# Fitting a nanobody to a bacterial UPF0235 protein

How can a binder cover a surface where nonpolar side chains, charges and exposed backbone lie close together? Burying hydrocarbon is generally favorable, but stripping water from a polar group is costly unless it finds a new partner. The bacterial UPF0235 protein VITFI_CDS1612 poses this problem at a site spanning strands, loops and a helical stretch.

Target sequence: MARITLYCQPGAKQTQLAGLHDGKPKIQLKAPPVDGEANKALIAFLAARCGVAKSAITIEMGAASRIKRVDVNGVTDAELLAALDLPTP

Starting nanobody: EVQLVESGGGLVQPGGSLRLSCAASGFKVTSYWMSWVRQAPGKGLEWIGVIIDEFMTAYNPSLKSLVTISRDNSKNTLYLQMNSLRAEDTATYYCAALNITLEDGKPKKTLYWGQGTTVTVSS

Predicted starting complex, target first:
């Protein structure tokens, strides 16, 4: 299980990784910031990138915040970083 | 201006422990990904690990049981705790700070290095 804090920016034209925001991986989401749509888009993006089921992903903190802590079951920390095109040791 | 200054290196006996420090200035250690890297004599660079936040520190799997990376945000300082040291851990140890931005829609990595501190593990 990997856990990471992300900076999520809903309302974007494309769902994509956008570098670091104050040290947090920044994810732009093509989803409105309403009715849990951003959270659904984040979960779908992470599940696809990690090759895991959507049920393996939990927004542990920050469901209503741009700063979200997520748990991803079925991957190591290194695998999660690689899935996000981020540097790994 | 970004500066990284490592300290705490020296001679240590096999089985010993050592804590290295990396004092950062010109940026907050929370705003960049902070890493330790080492280079043994006659070998290439070997990543030790990276601290991303309070819950994620990614380690080289071969070193995970021997090292702990931490930071003190109030002192703007990164640490490397090393235990059960062996002769093969003899190396120059570097602190590094990584930022990733987008330039023309493409990821761009910016990496800053310290000068290194030398650790010698010998009887």
């Amino acid at each position: 299980m990997a856990r990471i804090t992300l900076y999520c920016q809903p309302g974007a034209k494309q769902t994509q990784l956008a570098g670091l925001h104050d040290g947090k991986p920044k994810i732009q989401l093509k989803a409105p910031p309403v009715d849990g749509e951003a959270n659904k888009a984040l979960i779908a993006f992470l599940a696809a990138r990690c090759g895991v089921a959507k049920s393996a992903i939990t927004i542990e903190m920050g469901a209503a915040s741009r700063i979200k802590r997520v748990d991803v079951n079925g991957v190591t920390d290194a695998e999660l970083l690689a899935a996000l095109d981020l540097p790994t040791p | 201006e970004v500066q990284l200054v490592e300290s705490g290196g020296g001679l240590v006996q096999p089985g010993g422990s050592l804590r290295l420090s990396c004092a950062a200035s010109g940026f907050k250690v929370t705003s960049y990904w902070m890493s330790w890297v080492r280079q043994a004599p006659g070998k290439g660079l070997e990543w030790i690990g990276v601290i991303i936040d309070e819950f994620m520190t990614a380690y080289n799997p071969s070193l995970k049981s021997l090292v702990t990376i931490s930071r003190d945000n109030s002192k703007n300082t990164l640490y490397l705790q090393m235990n059960s040291l062996r002769a093969e851990d003899t190396a120059t140890y570097y602190c590094a700070a990584l930022n990733i931005t987008l330039e023309d829609g493409k990821p761009k990595k910016t990496l800053y290095w310290g000068q290194g501190t030398t650790v010698t593990v010998s009887s």

Nothing here is measured in a laboratory: the structures are predicted, and each effect is judged from the computed interface. Each design is compared with its parent, the best design so far, and a mutation carries forward only where stated. Numbering is sequential along each chain, with no antibody scheme, and CDR1 to CDR3 are the nanobody's variable loops.

## 1. N99F

Asn99 in CDR3 only grazes target Leu20. Replacing it with phenylalanine is predicted to impair binding severely. No reliable pose emerges, and losing so light a contact hardly explains that. Perhaps the rigid ring disturbs the shape of the loop.

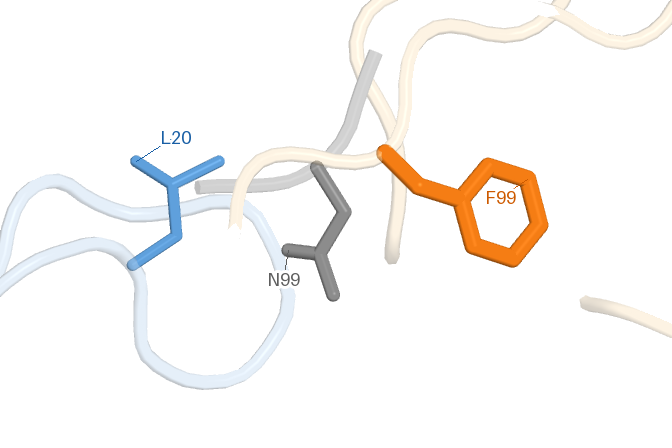
N99F beside target Leu20, with the old side chain gray, the new one orange and target residues blue. These views use one predicted model apiece and draw its polar contacts as dashes; the description keeps to bonds found in a majority of the models.

## 2. W33N

Here asparagine replaces CDR1's Trp33, which lies against target Leu20, Pro25, Leu81, Leu86 and Pro87 and hydrogen-bonds to the Gly23 backbone. The design scores far below the parent. The nanobody cannot be placed with confidence, probably because a small amide cannot cover the nonpolar surface that the indole spans.

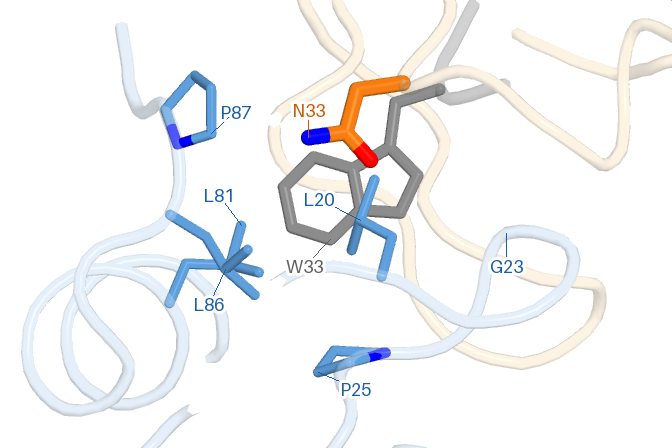
W33N with target Leu20, Gly23, Pro25, Leu81, Leu86 and Pro87.

## 3. Y59R

Tyr59 in CDR2, which brushes target Pro89, becomes arginine. Predicted binding is essentially unchanged. Arginine makes the same glancing contact, suggesting a peripheral position where a charge can stay in water.

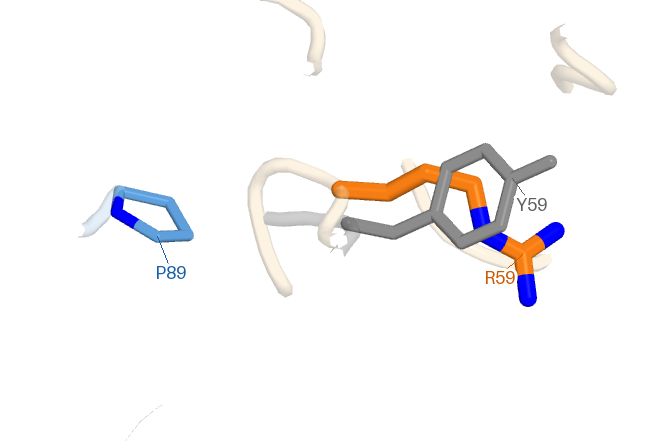
Y59R beside target Pro89.

## 4. F55E

Phe55 in CDR2 rests against target Arg3 and Arg69. Glutamate in its place has a negative predicted effect, and the pose becomes uncertain. An acid might seem a natural partner for arginine, but arginine also offers a flat guanidinium group and a hydrocarbon stem, which may suit an aromatic ring better here.

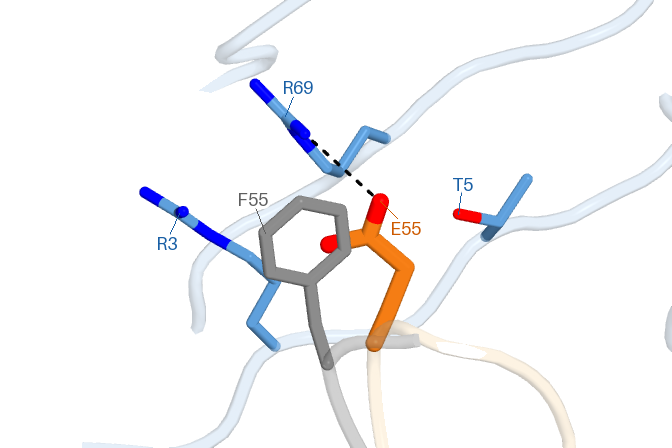
F55E with target Arg3, Thr5 and Arg69.

## 5. A58V

Valine replaces CDR2's Ala58, which sits against target Pro89. The mutation is predicted to stabilize the complex and is carried forward. Val58 lightly touches Asp77, Ala78 and Leu81 in the target's helical stretch. A little more hydrocarbon may fill spare room there, though such faint contacts are only a partial explanation.

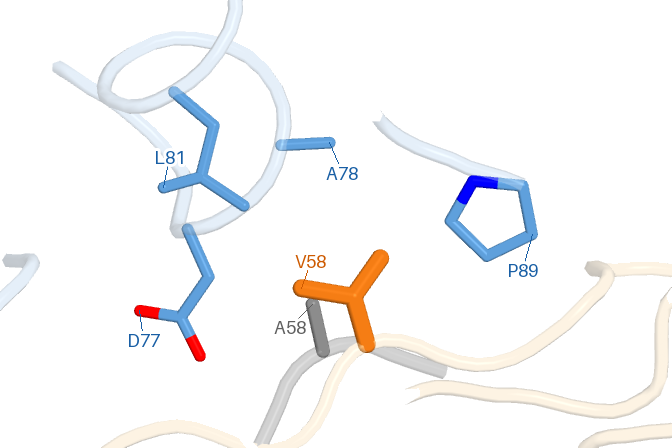
A58V with target Asp77, Ala78, Leu81 and Pro89.

## 6. I100P

Ile100 in CDR3 contacts target Gly19, Leu20 and Pro87, and its backbone hydrogen-bonds to that of Leu20. With proline here, predicted binding is greatly reduced. No dependable pose remains. Proline lacks an amide hydrogen and restricts the backbone, so it plausibly disrupts both the pairing and the side-chain fit.

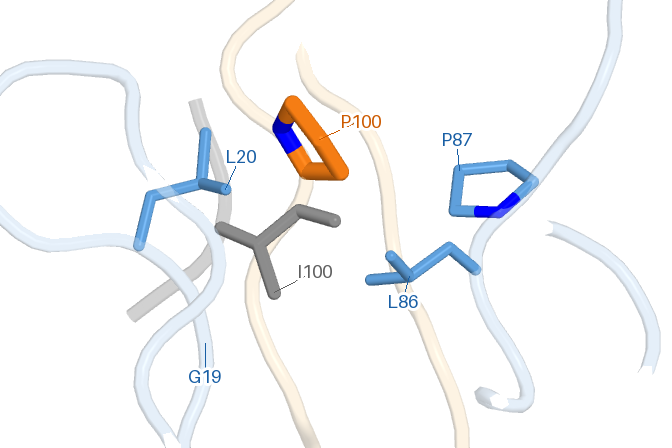
I100P with target Gly19, Leu20, Leu86 and Pro87.

## 7. P107L

Pro107 in CDR3 has no consistent contact with the target. Changing it to leucine is predicted to improve binding, and this design becomes the parent. Leu107 reaches Leu17 and Ala18 on a target strand, probably extending the buried nonpolar surface.

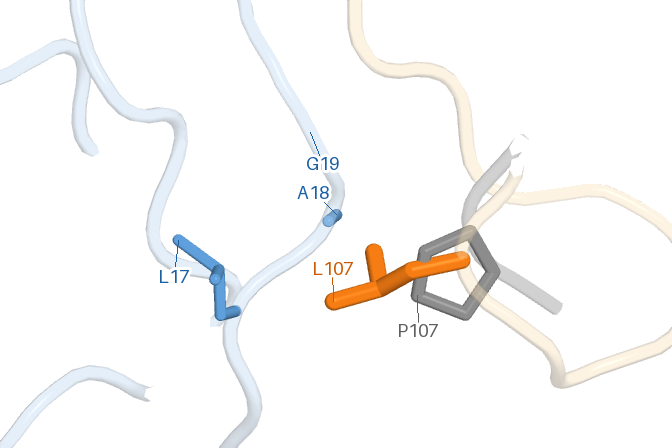
P107L with target Leu17, Ala18 and Gly19.

## 8. L107V

The nanobody's Leu107, lying against target Leu17 and Ala18, is shortened to valine. This design scores below the parent. Val107 only skims Leu17, which suggests that the position needs reach as well as nonpolar character.

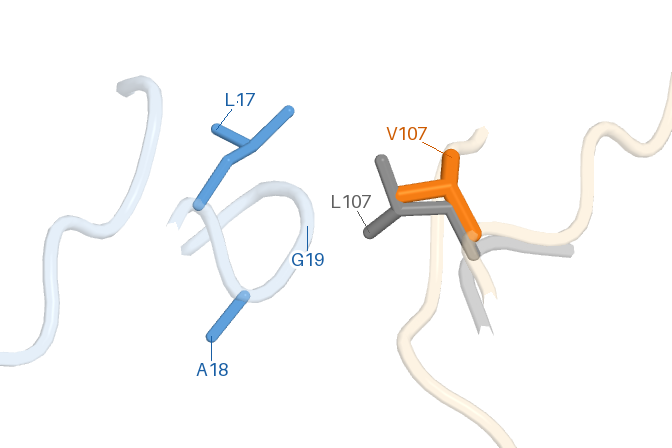
L107V with target Leu17, Ala18 and Gly19.

## 9. L98Y

Tyrosine replaces CDR3's Leu98, which leans on target Pro87. The predicted effect is negative. Tyr98 still meets Pro87, but the nanobody's Trp33 loses its own contact with that proline. The larger ring may keep its place at a neighbor's expense.

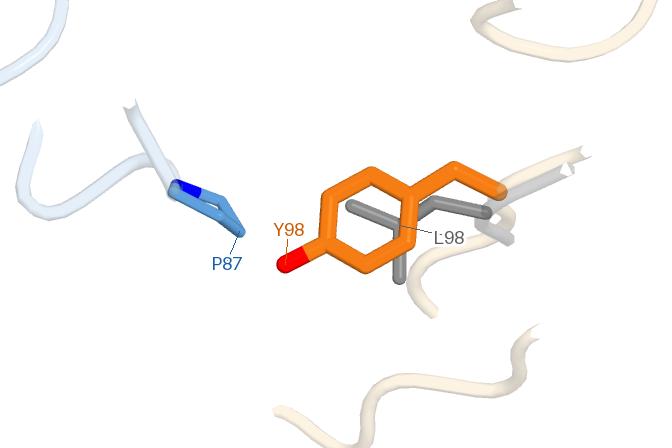
L98Y beside target Pro87.

## 10. N99D

The nanobody's Asn99, still in faint contact with target Leu20, becomes aspartate. The design scores about level with the parent. Asp99 has nearly the same shape and touches Leu20 just as lightly, so its charge probably escapes burial.

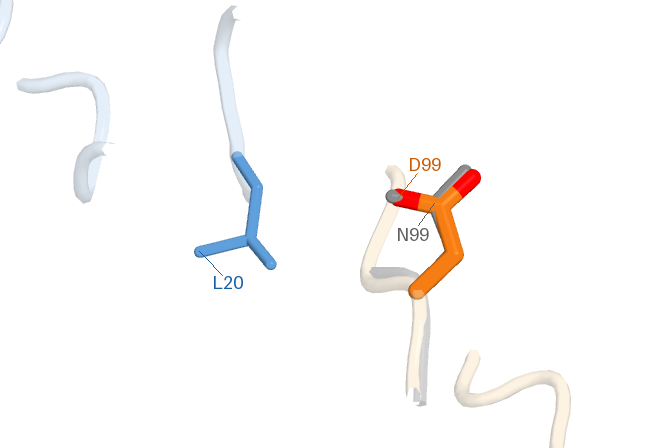
N99D beside target Leu20.

## 11. V50E

Val50 in CDR2 sits against Pro89, the last residue of the target chain. Glutamate here is predicted to destabilize the complex strongly. There is no trustworthy pose to inspect, but a likely cause is the cost of putting a carboxylate where the proline ring meets a nonpolar surface.

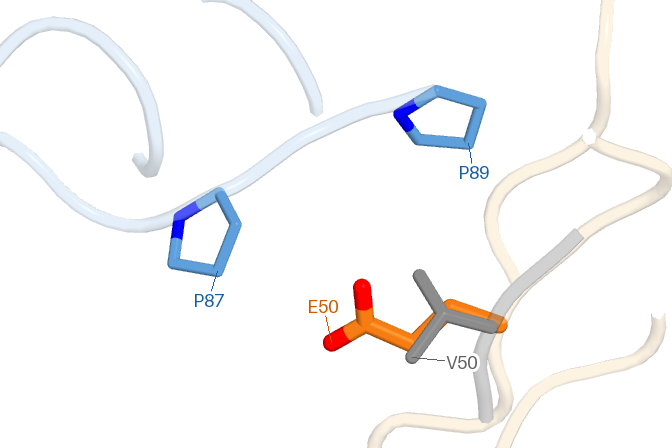
V50E laid onto the parent's pose, with target Pro87 and Pro89.

## 12. I52S

Serine replaces CDR2's Ile52, which in this parent contacts target Leu81. Predicted binding is reduced. Ser52 merely brushes target Gly23. The nanobody's Trp33 and Val58 pick up contacts with Leu81, while its Ile100 loses target Pro87. This rearrangement apparently cannot make up for the missing hydrocarbon.

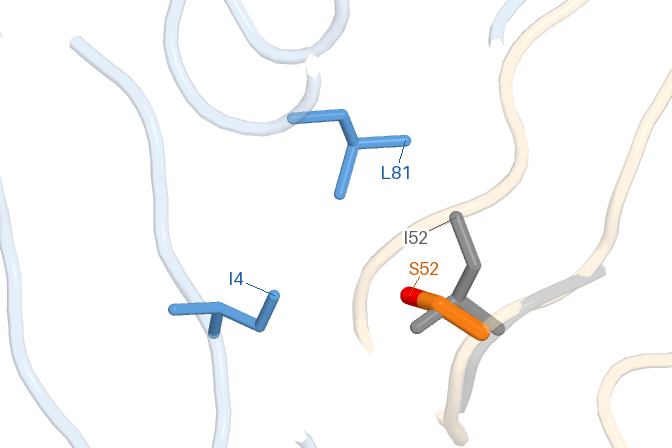
I52S with target Ile4 and Leu81.

## 13. W33Y

The nanobody's Trp33 now covers target Leu20, Pro25, Leu86 and Pro87 and still hydrogen-bonds to the Gly23 backbone. Substituting tyrosine has a strongly negative predicted effect. As with asparagine, no convincing pose is found. Aromatic character alone seems insufficient: the breadth of the indole and the placement of its NH may both matter.

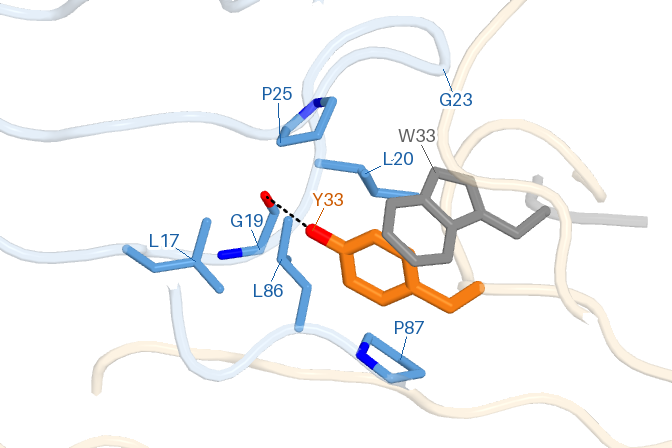
W33Y with target residues including Leu20, Gly23, Pro25, Leu86 and Pro87.

## 14. I100T

Threonine replaces the nanobody's Ile100, which touches target Gly19, Leu20 and Pro87 and pairs with the Leu20 backbone. The design scores far below the parent. Thr100 keeps the hydrogen bond and the Gly19 contact but no longer nestles against Leu20 or Pro87. New contacts elsewhere, with target Ile4 and Leu81, do not compensate. Read alongside the proline result, this suggests that backbone pairing needs the support of a substantial nonpolar side chain.

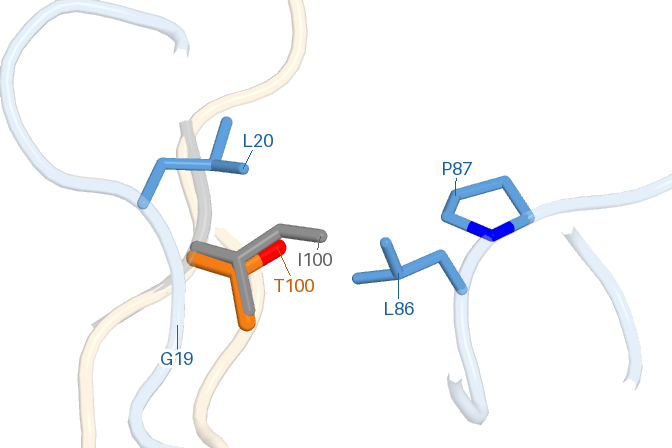
I100T with target Gly19, Leu20, Leu86 and Pro87.

## 15. M56F

Met56 in CDR2 fits against target Ile4, Asp77 and Leu81. Phenylalanine in its place is predicted to impair binding. The ring keeps those partners, but the nanobody's Asp53 loses its hydrogen bond to the target Thr5 backbone, and its Phe55 leaves target Arg3. A rigid ring probably shifts the loop where flexible methionine can adapt.

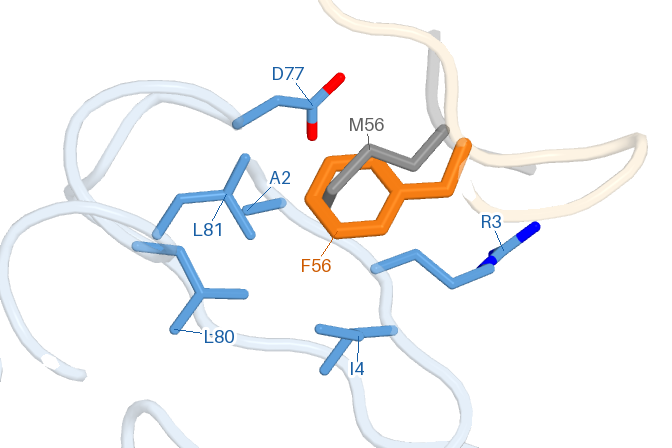
M56F with target Ala2, Arg3, Ile4, Asp77, Leu80 and Leu81.

## 16. V58W

The nanobody's Val58, which in the current parent rests on target Pro89, becomes tryptophan. Predicted binding is reduced. Trp58 spans target Asp77, Ala78, Leu81 and Pro89, and other contacts appear elsewhere. However, the nanobody's Ser31 loses its hydrogen bond to target Asp22, and its Trp33 and Phe55 lose target Pro25 and Arg3, respectively. The bulk may tilt the binder, trading well-fitted contacts for poorer ones.

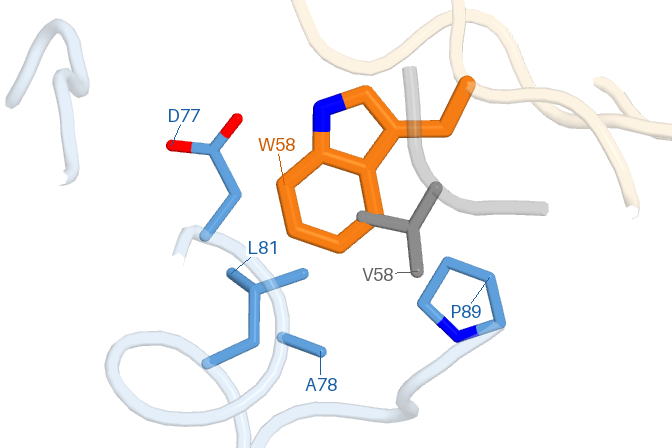
V58W with target Asp77, Ala78, Leu81 and Pro89.

## 17. L102E

Glutamate replaces CDR3's Leu102, which lies against target Ala18. The mutation is predicted to destabilize the complex. Glu102 keeps that contact, so the contacts alone do not explain the result. Alanine's methyl group may simply offer a carboxylate nothing in return for displaced water.

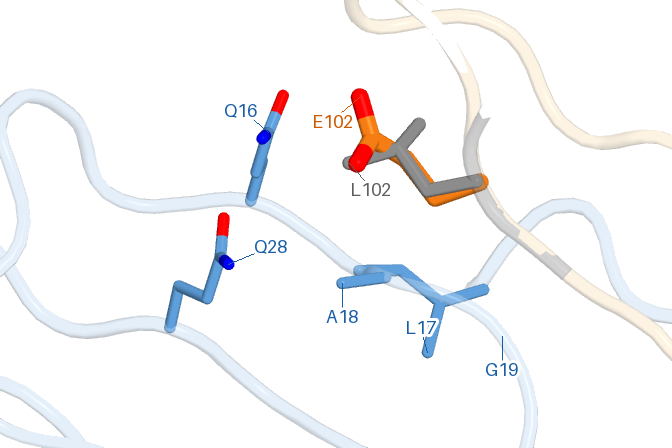
L102E with target Gln16, Leu17, Ala18, Gly19 and Gln28.

## 18. N99M

The nanobody's Asn99, grazing target Leu20, becomes methionine. The predicted effect is positive, and the mutation is kept. Met99 also only grazes Leu20. Elsewhere, the nanobody's Trp33 gains target Leu81 and loses Pro25, its Ile52 gains target Ile4, and its Leu98 loses target Pro87. The benefit may be indirect, with a flexible side chain settling the loop in a way that aspartate and rigid phenylalanine cannot.

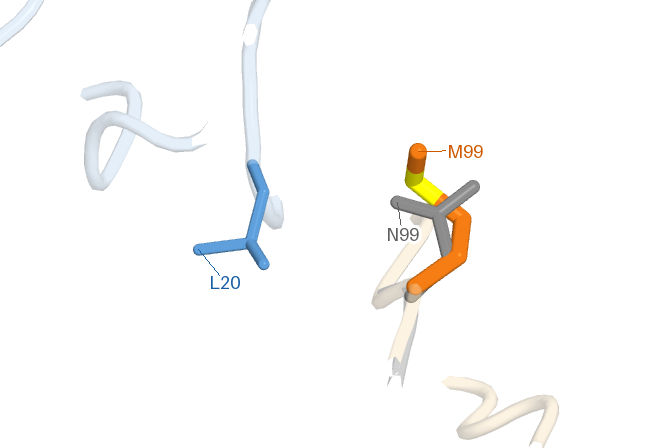
N99M beside target Leu20.

## 19. K109M

Lys109 in CDR3 lies along target Pro87. With methionine here, the predicted effect is roughly neutral. Met109 makes the same contact, suggesting that lysine contributes through its hydrocarbon stem more than its charge.

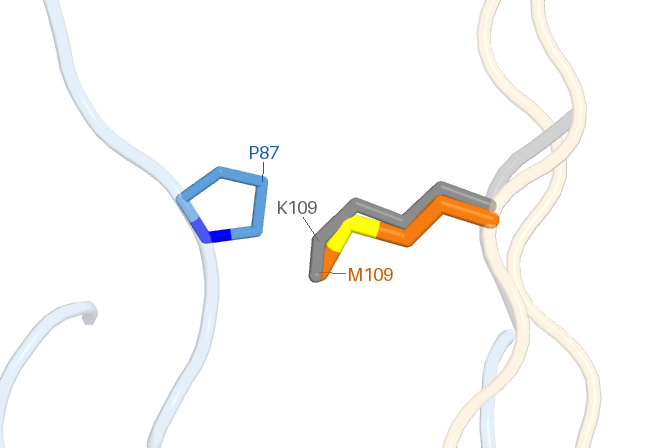
K109M beside target Pro87.

## The final design and what the target favors

The best design carries A58V, P107L and N99M. It scores far above the starting nanobody, and its interface is predicted with confidence.

Final nanobody: EVQLVESGGGLVQPGGSLRLSCAASGFKVTSYWMSWVRQAPGKGLEWIGVIIDEFMTVYNPSLKSLVTISRDNSKNTLYLQMNSLRAEDTATYYCAALMITLEDGKLKKTLYWGQGTTVTVSS

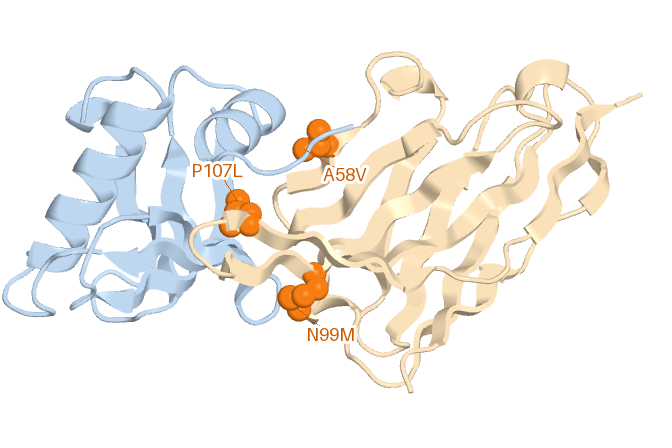
The final complex, with the target pale blue, the nanobody pale orange and the side chains changed by A58V, N99M and P107L as orange spheres.

The predictions favor a nonpolar core anchored by hydrogen bonds to the target's backbone. The nanobody's Trp33 and Ile100 both cover target Leu20 and Pro87, and they bond to the backbones of Gly23 and Leu20, respectively. Every replacement tried at either position is very costly, as is an acid in place of the nanobody's Val50 against target Pro89.

Around this core, the predictions favor nonpolar side chains of matched size. In CDR2, that means isoleucine at 52 and flexible methionine at 56 against target Ile4 and Leu81, phenylalanine at 55 against the target's arginines, and modestly sized valine at 58. In CDR3, it means leucine at 98, methionine at 99, and leucines at 102 and 107 to reach target Ala18 and Leu17. Nanobody positions 59 and 109 tolerate the changes tried.

On the same predicted evidence, a binder should avoid glutamate at 50, 55 and 102, smaller side chains at 33, 52, 100 and 107, and bulky rings at 56, 58, 98 and 99. A residue that keeps or extends its own contacts can still cost its neighbors theirs.